# Designing a minibinder for a bacterial glutathione peroxidase

The target is a bacterial glutathione peroxidase: MNEASKTMSDQFPDRLSVNPSSPYYNEEILARDVGIRFKGVEKTNVEEYCISEGWVRVTAGNAKDRFGNPLTIKVHGPVEPYFRDKAAS

The starting binder is: SEEEIEVEDEELLREIAEIFKGHNMTIPFELLKDGRTWSAFLEARGGRARLKLVAKEASKKEVREVVAKESDGILDVARSEVEAAEKAAAQQ

Nothing here is measured in a lab: the structures are computed, and each outcome is a prediction model's judgement of the interface.

## Helix 2 and the loop around target K39

Problem: Does the binder mutation E81->W impair binding?

Solution: Yes, predicted binding is badly impaired. In helix 2, E81 rests against target K39 and forms a salt bridge with it. Tryptophan removes the charge and adds bulk, either of which may explain why the model cannot place this candidate reliably. The starting design remains the template, the best so far.

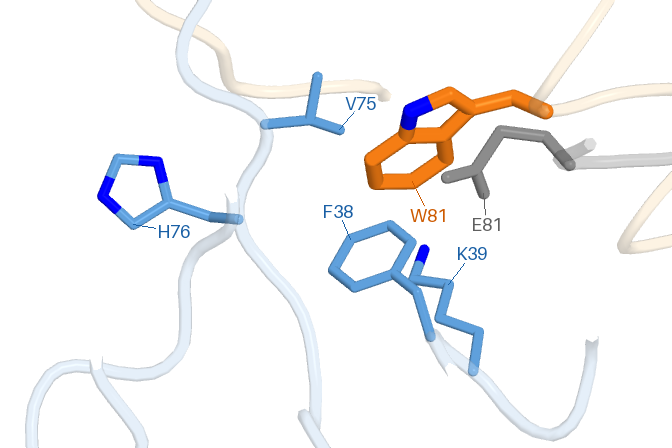
E81->W beside target F38, K39, V75 and H76, with the old side chain gray, the new one orange and target residues blue. In every panel, a dashed line is a polar contact in that particular model; the text counts only contacts that most of the models share.

Problem: True or false: the E83->K candidate binds less tightly than the template.

Solution: False; it is predicted to bind more tightly. Both side chains touch target V41 from helix 2, and binder D34 loses its contact with target F67, so the contacts do not explain the gain. K83 joins the template.

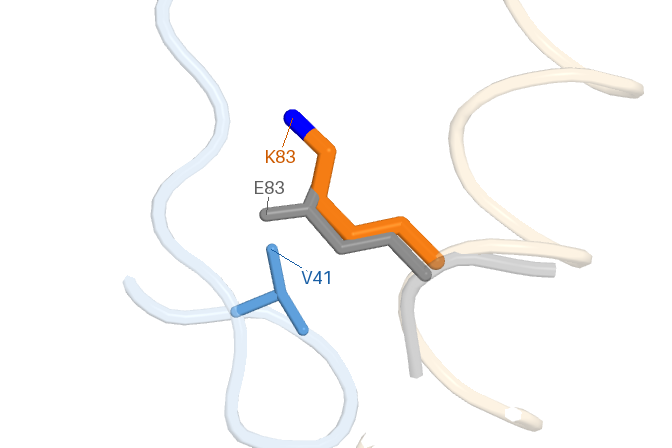
E83->K beside target V41.

## Along strand 2

Problem: Is F29->M enhancing, neutral or detrimental for affinity?

Solution: Strongly detrimental, the model predicts. F29, in strand 2, lies against target I73, whereas the methionine candidate has no dependable placement. A flexible chain may be a poor substitute for the flat ring.

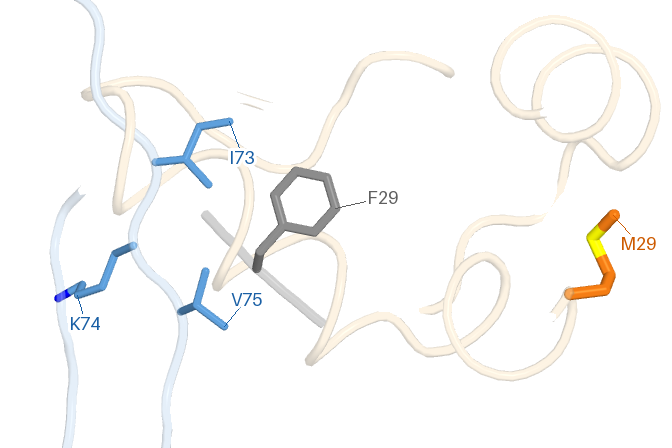
F29->M overlaid on the earlier pose, with target I73, K74 and V75.

Problem: Are L32->V and S80->E together likely to make the binder stickier?

Solution: No, it is expected to be far less sticky. In strand 2, L32 touches target R57 and shares a backbone hydrogen bond with target T72; in helix 2, S80 hydrogen-bonds to target K43. The new complex is uncertain, and this pair alone cannot assign blame.

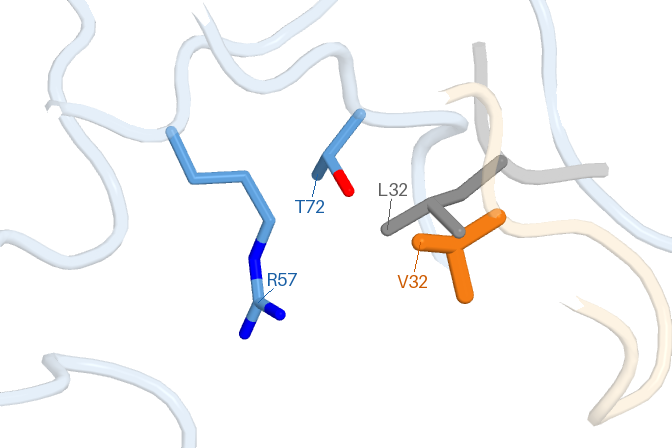
L32->V, one of the paired mutations, with target R57 and T72.

Problem: Is binding worse or better with L32->V alone?

Solution: Much worse in the prediction, so this mutation suffices to unsettle the complex. Valine generally suits strands, but it is shorter than leucine and may not reach target R57.

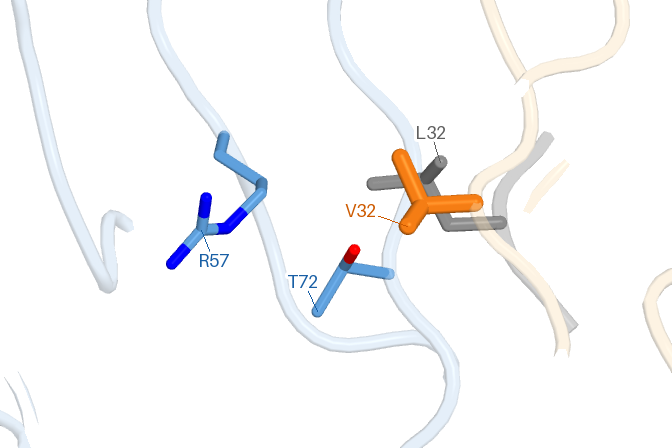
L32->V beside target R57 and T72.

## The face of helix 2

Problem: How does A84->G affect recognition of the target?

Solution: Predicted recognition suffers greatly. A84 nestles against target K39, and with glycine no clear binding arrangement emerges. Losing the methyl group probably costs both packing and helix stability.

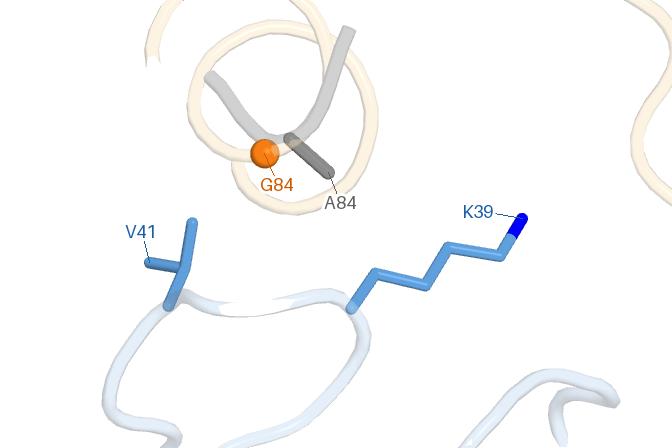
A84->G near target K39 and V41.

Problem: Does V77->F impair binding?

Solution: Yes, modelled binding falls sharply. Phenylalanine keeps valine's contacts with target I73 and V75, and binder L31 gains one with target L71. However, binder D76 loses its salt bridge to target K43, while binder D34 and E81 stop packing against target R66 and K39, respectively. The larger ring seems to shift the wider interface.

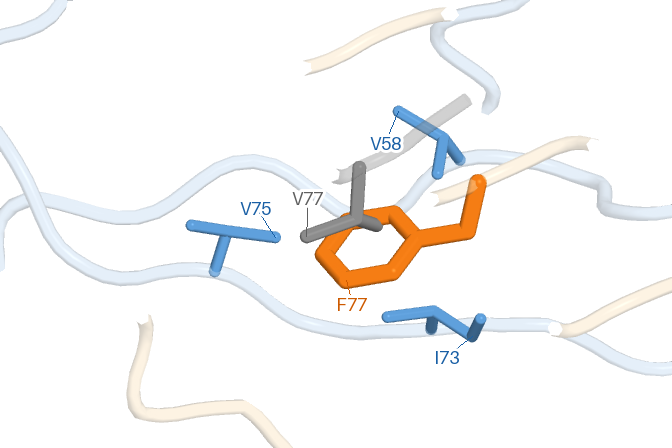
V77->F among target V58, I73 and V75.

Problem: True or false: the candidate with D76->E and S80->E binds less tightly than the template.

Solution: True, far less tightly by prediction. D76 forms a salt bridge with target K43 and a hydrogen bond with target N45, and S80 also bonds to that lysine. The longer glutamates may not fit together here, but the resulting structure is too uncertain to tell.

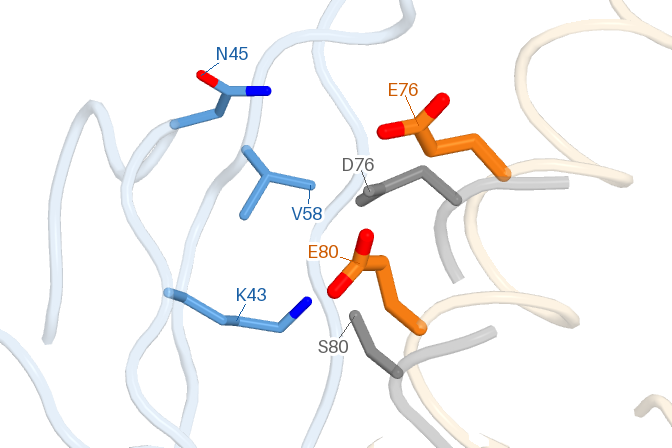
D76->E and S80->E with target K43, N45 and V58.

Problem: On the template carrying K83, is E81->W enhancing, neutral or detrimental?

Solution: Again severely detrimental to computed affinity. The model finds no convincing complex, suggesting that the glutamate's pairing with target K39 matters in both backgrounds.

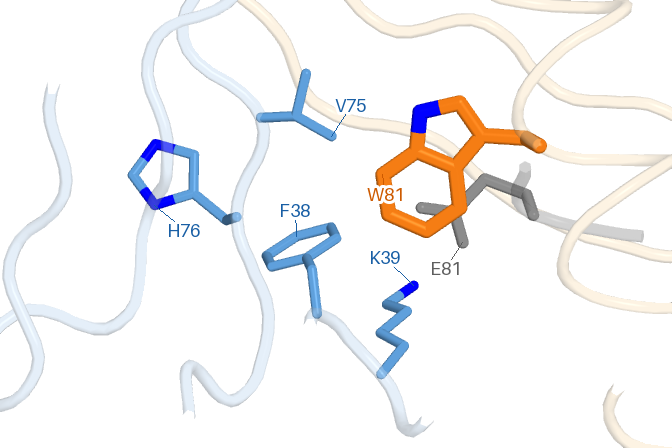
E81->W near target F38, K39, V75 and H76.

## Strand 2 and the adjoining loop

Problem: Are E30->Q and D34->A likely to make the binder stickier?

Solution: No, predicted stickiness drops steeply. Strand residue E30 holds target K74 through a backbone hydrogen bond, packing and a salt bridge. Loop residue D34 hydrogen-bonds with target D65 and R66. The candidate sheds both negative charges and docks unreliably; either mutation could be responsible.

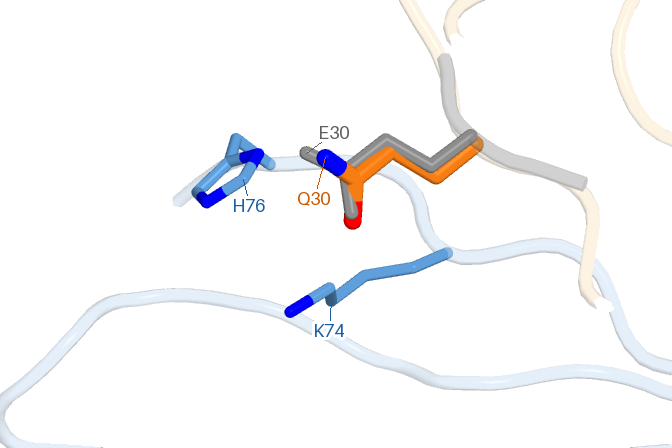
E30->Q overlaid on the earlier pose, with target K74 and H76.

Problem: Is binding worse or better with F29->D plus D34->R?

Solution: Far worse, as modelled. Aspartate puts a charge where F29 meets the hydrophobic target I73, and arginine brings positive charge where D34 meets target R66. Both are plausible liabilities, though there is no trustworthy structure to check them against.

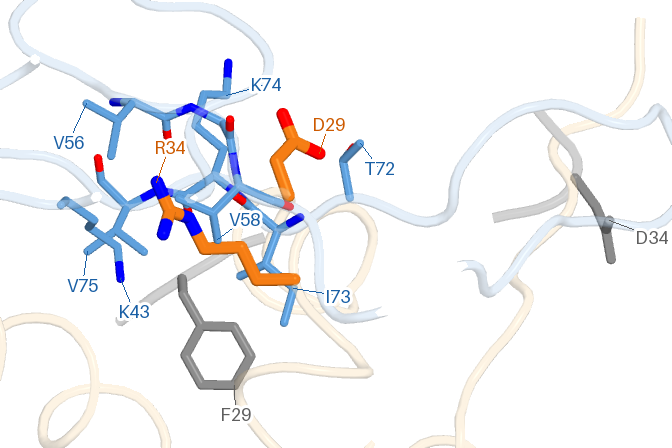
F29->D and D34->R overlaid on the earlier pose, with target residues including K43, R57, I73 and V75.

Problem: What does F29->W do to recognition of the target?

Solution: Recognition is predicted to suffer heavily. Tryptophan is aromatic too, yet the binder no longer settles into a clear position. Taken with methionine and aspartate, this suggests that packing against target I73 depends on phenylalanine's particular size and shape.

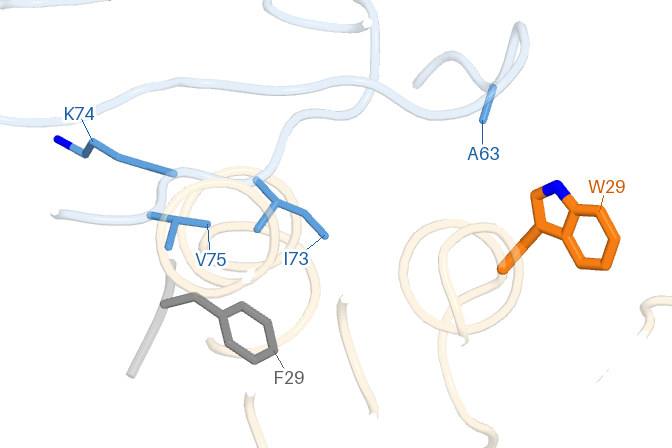
F29->W overlaid on the earlier pose, with target A63, I73, K74 and V75.

Problem: Do D34->N and E81->Q impair binding?

Solution: Yes, computed binding is greatly weakened. These amides roughly preserve shape, but glutamine cannot reproduce E81's salt bridge to target K39, and asparagine removes a negative charge beside target R66. The placement becomes doubtful, hinting that charge matters at one or both positions.

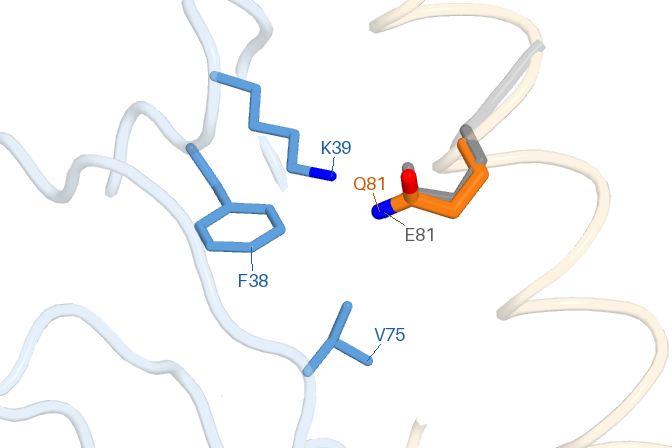
E81->Q overlaid on the earlier pose, with target F38, K39 and V75.

Problem: True or false: with E30->Q alone, the binder holds less tightly than the template.

Solution: True; its predicted hold is much weaker. Glutamine could still make the backbone hydrogen bond to target K74, yet no reliable complex appears. The missing salt bridge is the likely cause.

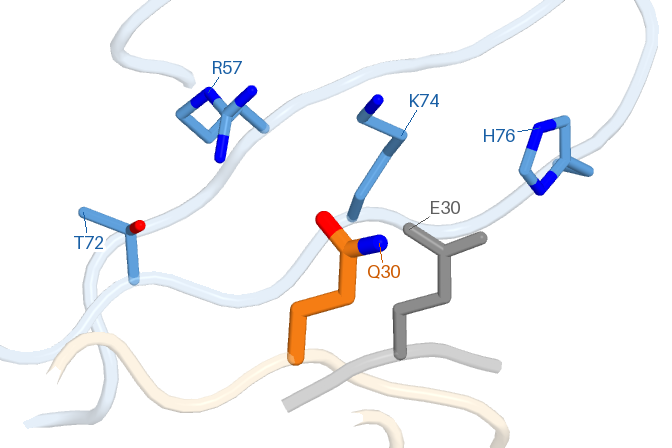
E30->Q with target R57, T72, K74 and H76.

## Helix 2, the loop and strand 1

Problem: Is E70->F with S80->E enhancing, neutral or detrimental?

Solution: Enhancing, according to the prediction. In helix 2, E70 touches only target L71, whereas F70 spreads across target A60, L71, T72 and I73. E80 gives up serine's hydrogen bond and merely grazes target V41, E42 and K43. Binder D76 loses its bonds to target K43 and N45, and binder V77 parts from target V75.

Covering a largely hydrophobic patch with a ring plausibly outweighs these losses, although neither mutation is tested alone. Both join the template.

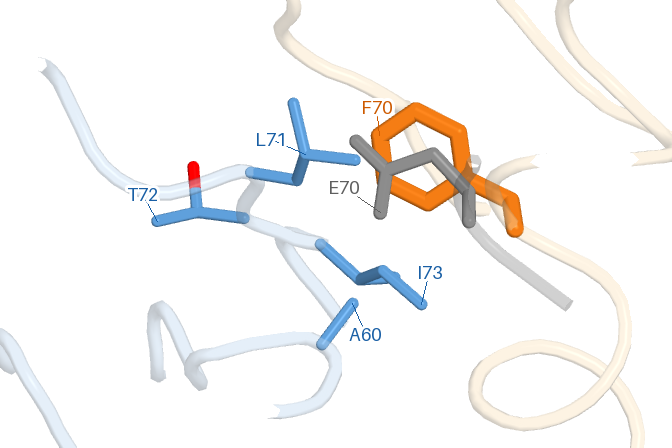
E70->F with target A60, L71, T72 and I73.

Problem: Is D34->V likely to make the binder stickier?

Solution: No, it is expected to be less sticky. Valine touches target N69 but loses the loop's hydrogen bonds with target D65 and R66. Those bonds apparently count for more than relieving the like-charge pairing with target D65, even though binder F29, L32 and K69 gain contacts with target V75, I73 and L71, respectively.

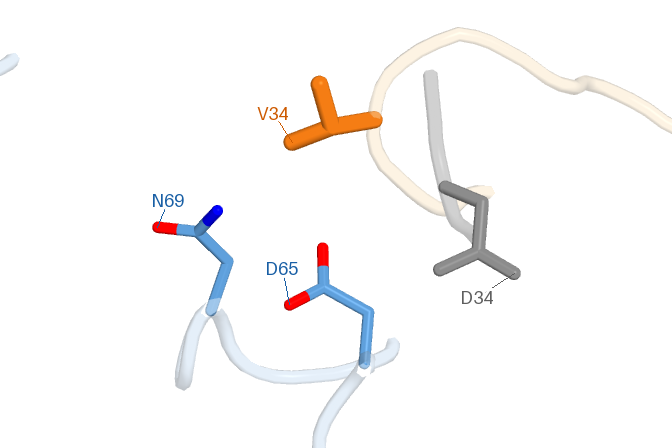
D34->V with the old binder overlaid on the new pose, near target D65 and N69.

Problem: Is binding worse or better with E3->V?

Solution: Neither; predicted binding is about the same. This strand 1 position makes no consistent contact with the target as glutamate or valine, and the template keeps E3.

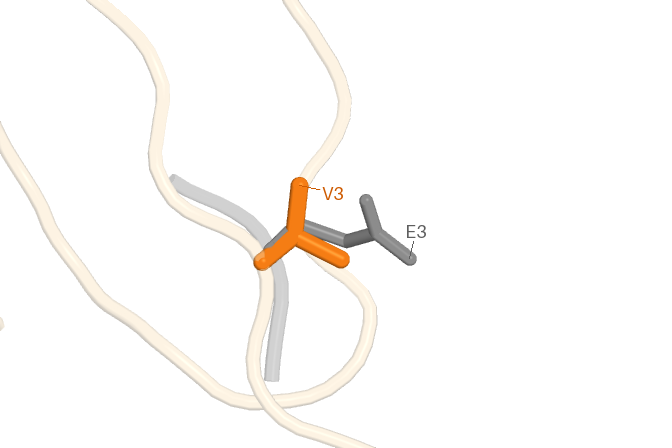
E3->V, with no target residue close enough to draw.

## What this target wants from a binder

The best design carries E70->F, S80->E and E83->K. Its interface is confidently modelled, and it is predicted to bind far better than the start.

Its sequence is: SEEEIEVEDEELLREIAEIFKGHNMTIPFELLKDGRTWSAFLEARGGRARLKLVAKEASKKEVREVVAKFSDGILDVAREEVKAAEKAAAQQ

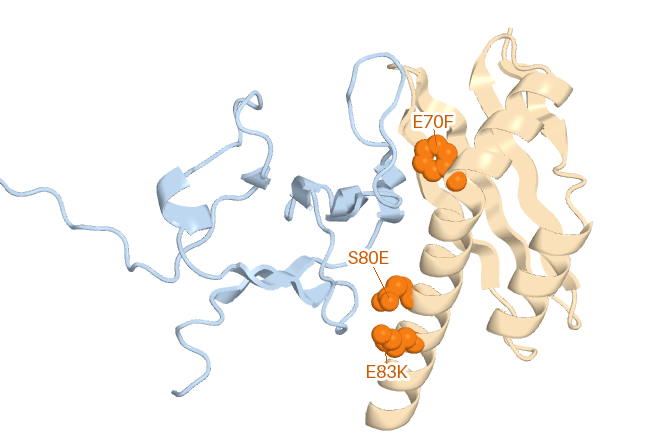
The final complex, with the target pale blue, the binder pale orange and side chains that differ from the start as orange spheres.

The predictions favor a binder strand that pairs with target T72 and K74 through the backbones of L32 and E30. Its side chains matter too: phenylalanine at 29, a negative charge at 30 and leucine at 32. In the adjoining loop, aspartate at 34 is preferred to valine.

On helix 2, they favor a compact valine at 77 against target I73, with glutamate at 81 and alanine at 84 against target K39. Lysine at 83 helps for reasons that remain unclear. Phenylalanine at 70, tested only alongside E80, extends the packing around target L71 and I73.

The changes to avoid, by these predictions, are neutralizing the partners of target K39 and K74, putting bulky rings at binder positions 77 or 81, replacing binder F29, and trimming binder L32 or A84.